# Side-chain swaps in a minibinder against a STAS domain-containing protein

The target was a STAS domain-containing protein from Piscirickettsiaceae.

Target sequence: MSSTITLNDSLIINQIEQQFSQLGAQFNEAETDILLDGEAVDTIDTSGLQCLLMLIQNAIAQGKSVSWLNASETLKTSAEKLGLNQALQLS

Starting minibinder: SSIAAEAEAFYRIMKRLLILAAQSKDKEEVKKIEKALEKLVKKYHKDSRESMREARVLFRLMRSLRGSKNFEKVADLQAEIFAREYLEEKEQ

The predicted pose of the binder on its target:
């Protein structure tokens, strides 16, 4: 059974600790398959990318699959700039 | 040393500090690790308050992952991010 997790429009340092906790709970509740909906993401900084990286890699280590239902252009561009596409499951 | 050698050194030390952050249970050791991380970022990203704030947030997030089986992989990828940012700053 897949779980869809929707990302906020802003993944930036000011809010990232709270968002890490909230998204972490959603990742933990998912049983096997996680679908990320990142269409809304219009602002993301390094801390936001680091947060996603932690959550995705931790889920993979637990044996869950992670894929993207949608990813905004901002999210894709930011991930590409830092060479994170594979680690974020965007490629 | 060259910029690439500096980035490699930064990556290696950052990764080790992040691994220790995820593993340590001793309050005094944790304080030393946090200070070492701050010194490291200050050395490589002088005058960057943004990079220092990012590193402190990352330290706290790594602490929240204590007990996770993949903390070494996470530390590796996070250290790569900081090293790439350093390279990009120097190439401009």
């Amino acid at each position: 059974m897949s779980s869809t997790i929707t990302l906020n429009d802003s993944l930036i340092i000011n809010q990232i600790e709270q968002q890490f906790s909230q998204l972490g709970a959603q990742f933990n509740e998912a049983e096997t398959d996680i679908l990320l909906d990142g269409e809304a993401v219009d602002t993301i900084d390094t801390s936001g990318l680091q947060c996603l990286l932690m959550l995705i890699q931790n889920a993979i280590a637990q044996g869950k699959s992670v894929s993207w239902l949608n990813a905004s252009e901002t999210l894709k561009t930011s991930a590409e700039k830092l060479g994170l596409n594979q680690a974020l499951q965007l490629s | 040393s060259s910029i690439a050698a500096e980035a490699e050194a930064f990556y290696r030390i950052m990764k080790r500090l992040l691994i220790l952050a995820a593993q340590s249970k001793d309050k005094e050791e944790v304080k030393k690790i946090e200070k070492a991380l701050e010194k490291l970022v200050k050395k490589y990203h002088k005058d960057s308050r943004e990079s220092m704030r990012e590193a402190r947030v990352l330290f706290r997030l790594m602490r929240s992952l204590r007990g996770s089986k993949n903390f070494e992989k996470v530390a590796d990828l996070q250290a790569e991010i900081f090293a790439r940012e350093y390279l990009e700053e120097k190439e401009q």

All structures and binding effects described here came from computation rather than measurement.

## 1. p.Arg53Leu

The swap p.Arg53Leu, in the binder's third helix, was predicted to impair binding. Arginine had rested against target Ile13 and hydrogen-bonded to Asn14, both in a loop. Leucine cannot form that side-chain bond, but the variant's placement was too uncertain to show what it did instead. The starting design remained the incumbent, the best so far.

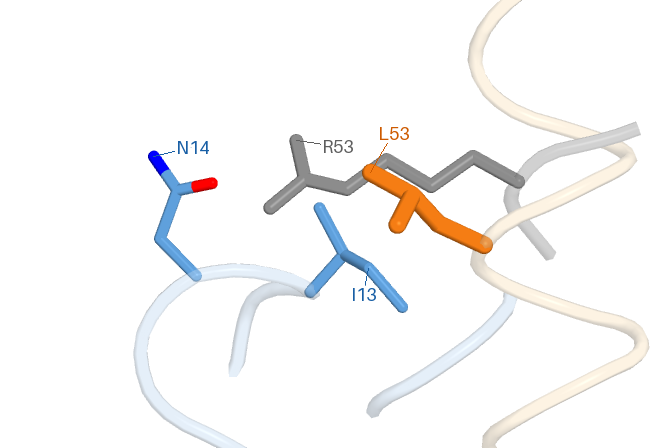
Position 53 in p.Arg53Leu, with the old side chain in gray, the new one in orange, and target Ile13 and Asn14 in blue. Throughout, dashed lines are the polar contacts of just the one model drawn; only those that persist from model to model count as bonds in the text.

## 2. p.Arg84Leu

With p.Arg84Leu, in the fourth helix, the score was essentially unchanged. Leucine preserved arginine's packing against target Leu82 but gave up the hydrogen bond to its backbone, suggesting that this bond was dispensable. The incumbent kept arginine.

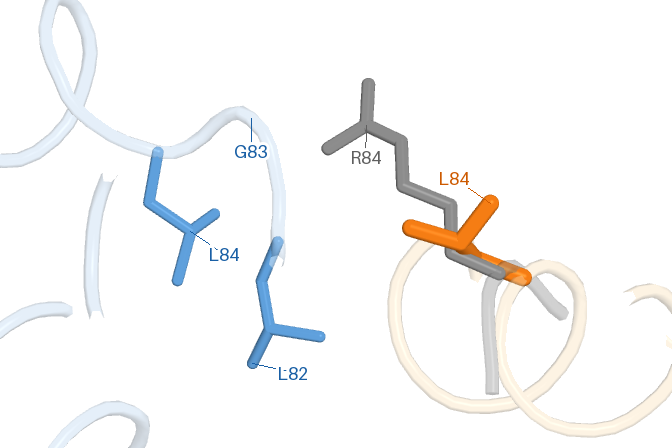
The p.Arg84Leu swap beside target Leu82, Gly83 and Leu84.

## 3. p.Leu65Tyr

The third-helix variant p.Leu65Tyr was predicted to bind far more tightly and became the incumbent. Leucine had touched only target Met54. Tyrosine lay against both Met54 and Asn58 and hydrogen-bonded to their backbones, while binder Leu58 switched its contact from target Met54 to Gln50. A broad ring plausibly covered this stretch of target helix better than leucine could.

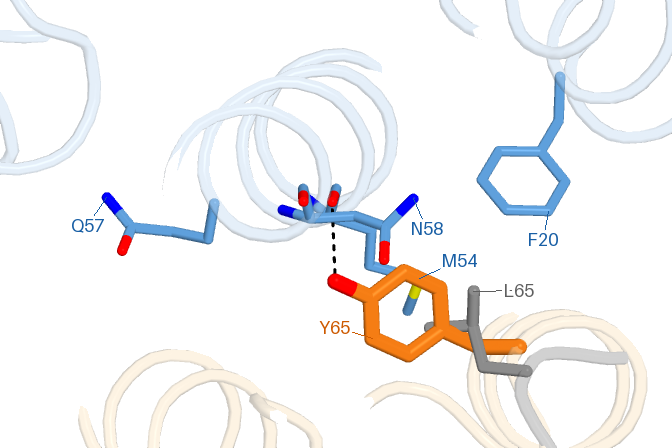
The p.Leu65Tyr swap with target Phe20, Met54, Gln57 and Asn58.

## 4. p.Val57Ala

The variant p.Val57Ala scored far below the incumbent and was dropped. From the third helix, valine had nestled against target Ile13 and Glu17, whereas alanine only grazed Ile16. Binder Leu58 also lost touch with target Gln50. Removing valine's methyl branches probably left this patch underfilled.

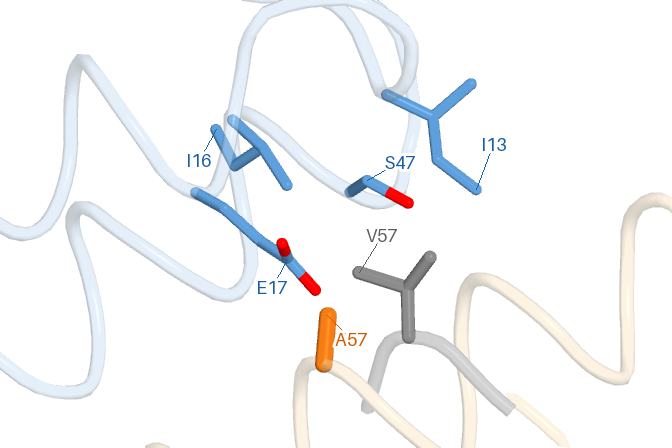
The p.Val57Ala swap among target Ile13, Ile16, Glu17 and Ser47.

## 5. p.Phe82Tyr

In the fourth helix, p.Phe82Tyr was inferior by the score, so phenylalanine stayed. Both rings merely brushed target Gln50, and the contacts offered no explanation for the cost of the added hydroxyl.

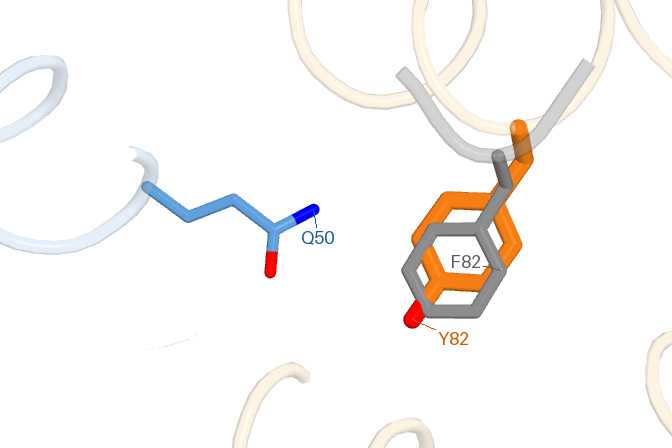
The p.Phe82Tyr swap near target Gln50.

## 6. p.Leu58Tyr

The swap p.Leu58Tyr was predicted to impair binding severely and was discarded. Leucine, in the third helix, had leaned on target Gln50. The larger ring may have crowded the interface, though without a reliable model of the complex this remained a guess.

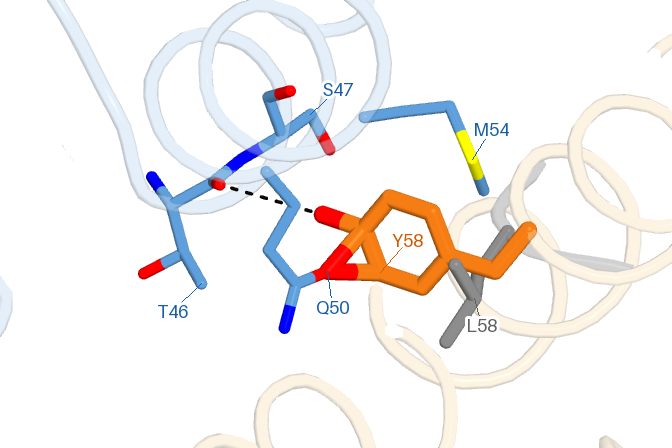
The p.Leu58Tyr swap with target Thr46, Ser47, Gln50 and Met54.

## 7. p.Arg53Ala

The variant p.Arg53Ala was predicted to bind much more weakly, and the incumbent stood. Alanine lost the hydrogen bond to target Asn14 and scarcely reached Ile13. Binder Glu54 and Leu58 lost their contacts with target Ile13 and Gln50, respectively, although binder Val57 picked up target Ile16. Arginine's reach and polar tip may both have helped seat the helix against this loop.

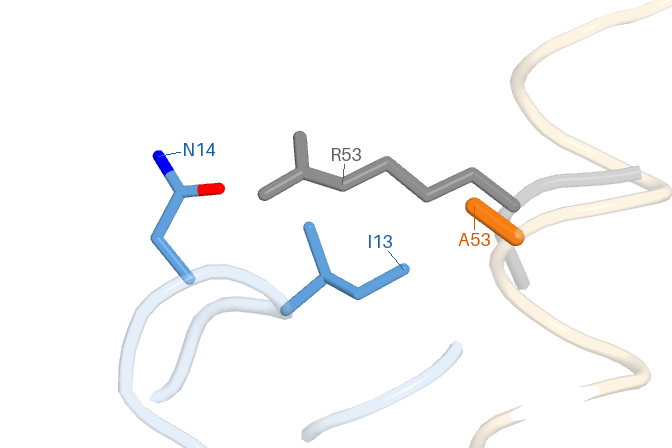
The p.Arg53Ala swap beside target Ile13 and Asn14.

## 8. p.Arg60Leu

By the score, p.Arg60Leu in the third helix was far inferior and was rejected. Leucine still touched target Glu17 but could not replace arginine's salt bridge to it. The binder gained contacts with target Ile16, Phe20 and Cys51, while losing others, including its Tyr65 hydrogen bond to the target's Asn58 backbone. Extra nonpolar contact apparently could not make up for the lost charge pairing and the accompanying rearrangement.

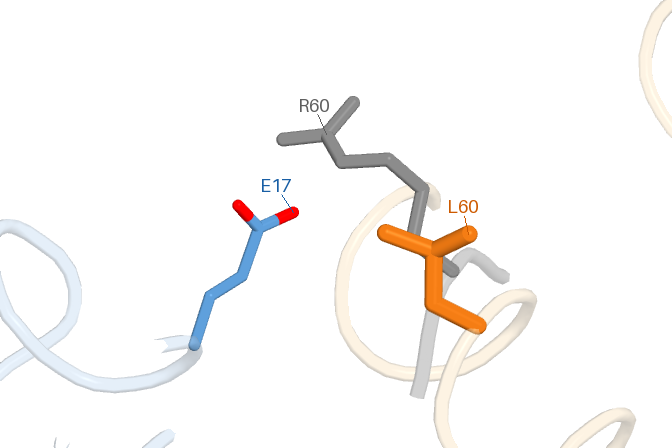
The p.Arg60Leu swap opposite target Glu17.

## 9. p.Phe82Arg

The variant p.Phe82Arg scored below the incumbent and was set aside. Where phenylalanine had only skimmed target Gln50, arginine pressed against Thr46 and Gln50 and hydrogen-bonded to Ser47 and Gln50. Binder Val57 gained target Ile16, but binder Leu58 and Arg84 lost their packing on target Gln50 and Leu82. New hydrogen bonds need not help, since burying polar groups costs their bonds to water. Both replacements at position 82 added polarity, so a nonpolar side chain may have suited it better.

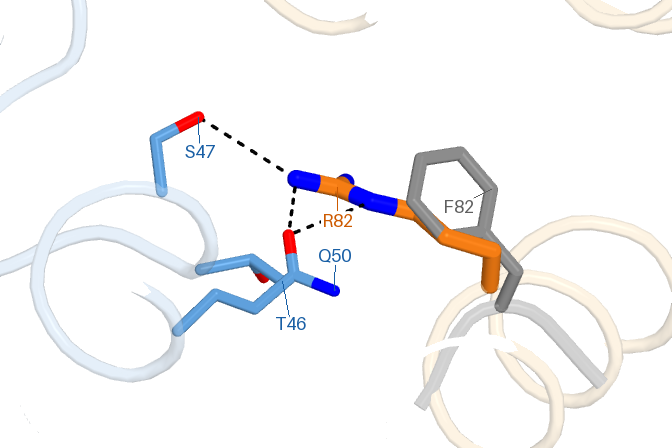
The p.Phe82Arg swap with target Thr46, Ser47 and Gln50.

## 10. p.Leu61Met

The third-helix swap p.Leu61Met was predicted to improve binding, and it joined Tyr65 in the incumbent. Methionine retained leucine's contacts with target Phe20 and Met54 and also reached Cys51. Its longer, unbranched chain probably fitted this hydrophobic patch more closely, outweighing the loss of packing between binder Glu85 and target Thr46.

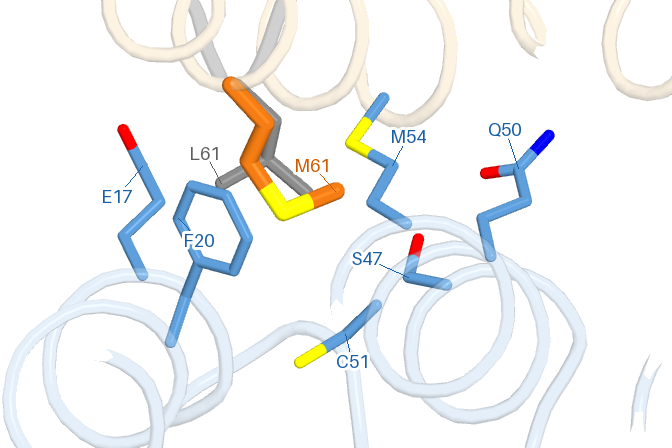
The p.Leu61Met swap amid target Glu17, Phe20, Ser47, Gln50, Cys51 and Met54.

## 11. p.Lys73Glu

Reversing a fourth-helix charge with p.Lys73Glu left predicted binding about the same. Lysine had hydrogen-bonded to target Gln57, while glutamate found no lasting partner on the target. That bond seemed to contribute little, but with nothing gained, lysine was retained.

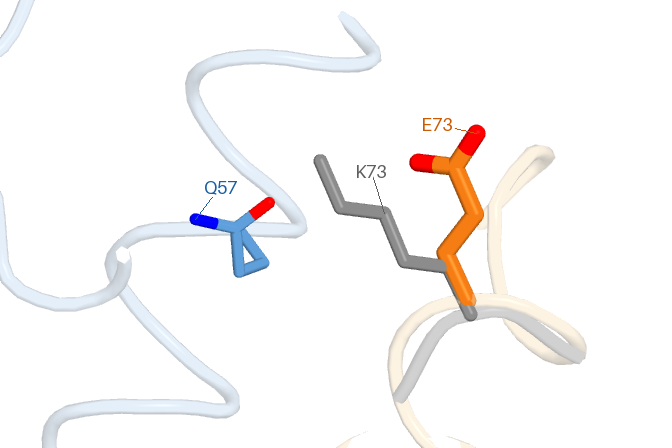
The p.Lys73Glu swap near target Gln57.

## 12. p.Ile81Trp

A much weaker interaction was predicted for p.Ile81Trp, which was not kept. Isoleucine, in the fourth helix, had sat against target Leu84; tryptophan met target Thr46, Gln50 and Leu82 instead. Binder Gln78 lost its hydrogen bond to the target's Gln50 backbone, Glu85 its bond to target Thr46, and Arg84 its packing on target Leu82. Although binder Ser68 gained packing on target Asn58, the bulky indole appeared to disrupt more than it supplied.

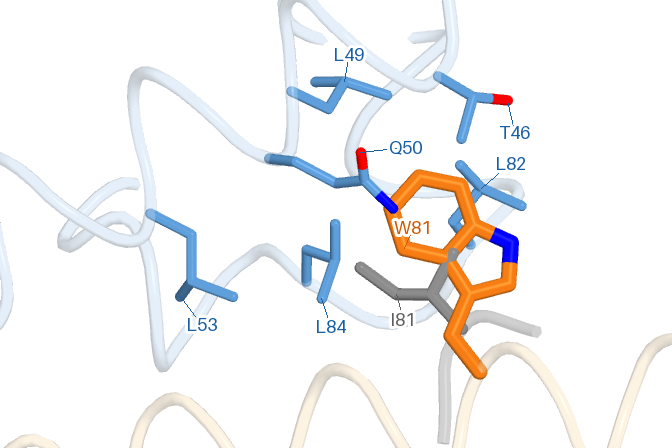
The p.Ile81Trp swap among target Thr46, Leu49, Gln50, Leu53, Leu82 and Leu84.

## 13. p.Tyr65His

The variant p.Tyr65His scored roughly level with the incumbent, which kept tyrosine. Histidine still covered target Met54 and Asn58 and added Phe20, but made neither of tyrosine's backbone hydrogen bonds. Binder Asn70 also lost its bond to the target's Gln57 backbone. This suggested that a well-packed ring mattered more here than tyrosine's hydroxyl.

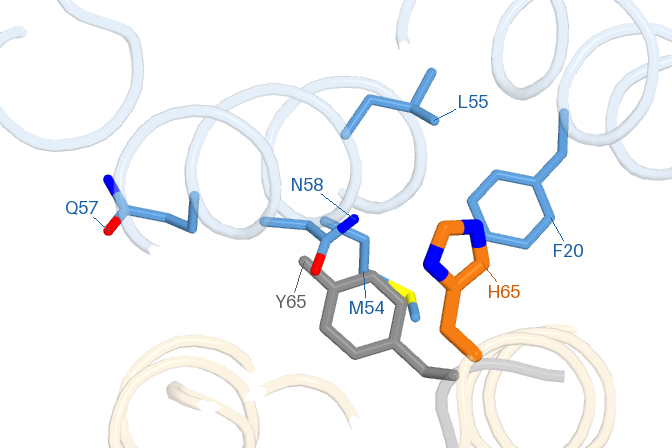
The p.Tyr65His swap with target Phe20, Met54, Leu55, Gln57 and Asn58.

## 14. p.Arg53Val

With p.Arg53Val, the design fell far below the incumbent by the score, and arginine stayed. Valine maintained contact with target Ile13, and binder Met61 gained target Gln50, but the hydrogen bond to target Asn14 disappeared. Leucine, alanine and valine all lacked arginine's long, polar reach, the likeliest shared cause of their losses.

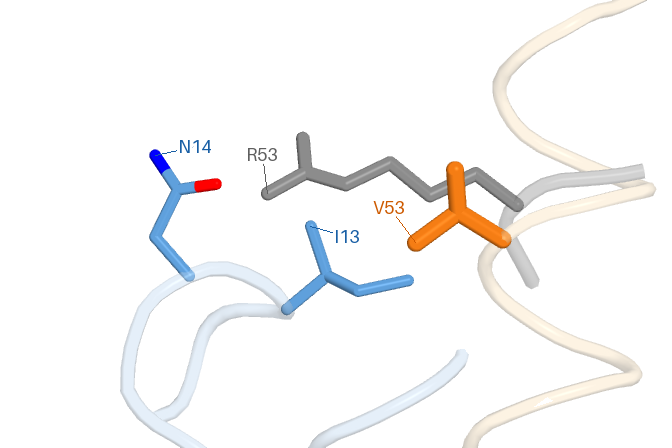
The p.Arg53Val swap next to target Ile13 and Asn14.

## 15. p.Glu88Leu

Late in the fourth helix, p.Glu88Leu was superior by the score and entered the incumbent. Glutamate had hardly met target Lys81 despite their opposite charges, whereas leucine settled against it, probably using the hydrocarbon part of the lysine. Binder Arg84 also moved its hydrogen bond from the backbone of target Leu82 to that of Lys81, and binder Met61 gained target Gln50, so the benefit may have been partly indirect.

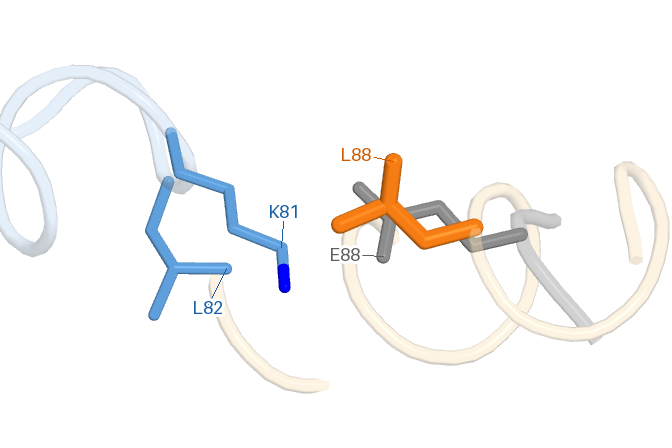
The p.Glu88Leu swap beside target Lys81 and Leu82.

## 16. p.Tyr65Leu

Restoring the original residue with p.Tyr65Leu was predicted to impair binding, so tyrosine remained. Tyrosine had packed against target Met54 and Asn58 and hydrogen-bonded to the Asn58 backbone; leucine held no persistent contact with the target. Together with the histidine variant, this supported a preference for a ring at this position.

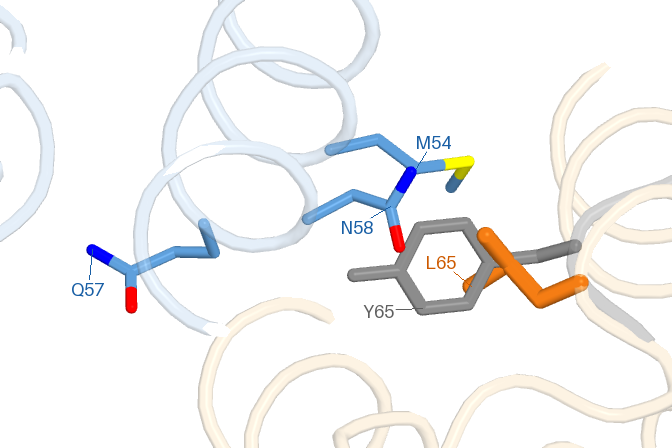
The p.Tyr65Leu swap with target Met54, Gln57 and Asn58.

## The resulting design

The best design carried p.Leu61Met/p.Leu65Tyr/p.Glu88Leu. It was predicted to bind far more tightly than the starting design, and its interface was modelled with confidence.

Final sequence: SSIAAEAEAFYRIMKRLLILAAQSKDKEEVKKIEKALEKLVKKYHKDSRESMREARVLFRMMRSYRGSKNFEKVADLQAEIFAREYLLEKEQ

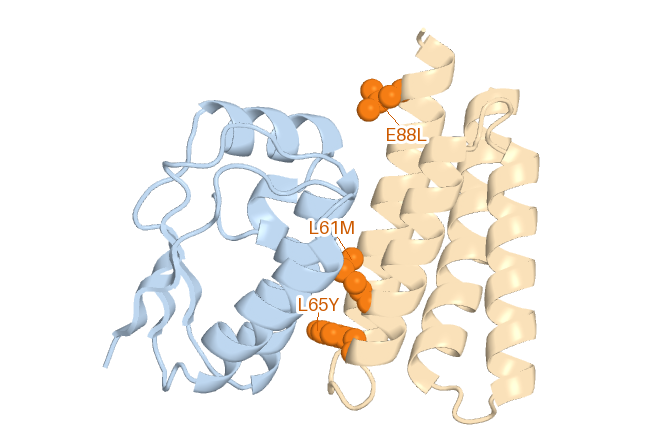
The whole final complex, with the target in pale blue, the binder in pale orange, and side chains that differ from the start as orange spheres.

## What this target wants from a binder

Along the binder's third helix, the predictions favored arginine at 53 to reach target Ile13 and Asn14, valine at 57 against Ile13 and Glu17, and arginine at 60 to pair with Glu17. They also favored leucine at 58 beside target Gln50, flexible methionine at 61 against Phe20, Cys51 and Met54, and a tyrosine or histidine ring at 65 over Met54 and Asn58.

On the fourth helix, they favored compact isoleucine at 81 against target Leu84, phenylalanine at 82, and leucine at 88 against target Lys81. Binder positions 73 and 84 each tolerated the swap tried. Other contacts, including those of binder Leu77, Gln78 and Glu85, were never tested directly.

The predictions argued against nonpolar replacements for binder Arg53 or Arg60, shrinking position 57, large rings at 58 or 81, and added polarity at 82. New contacts tended not to pay when neighboring residues lost several of their own.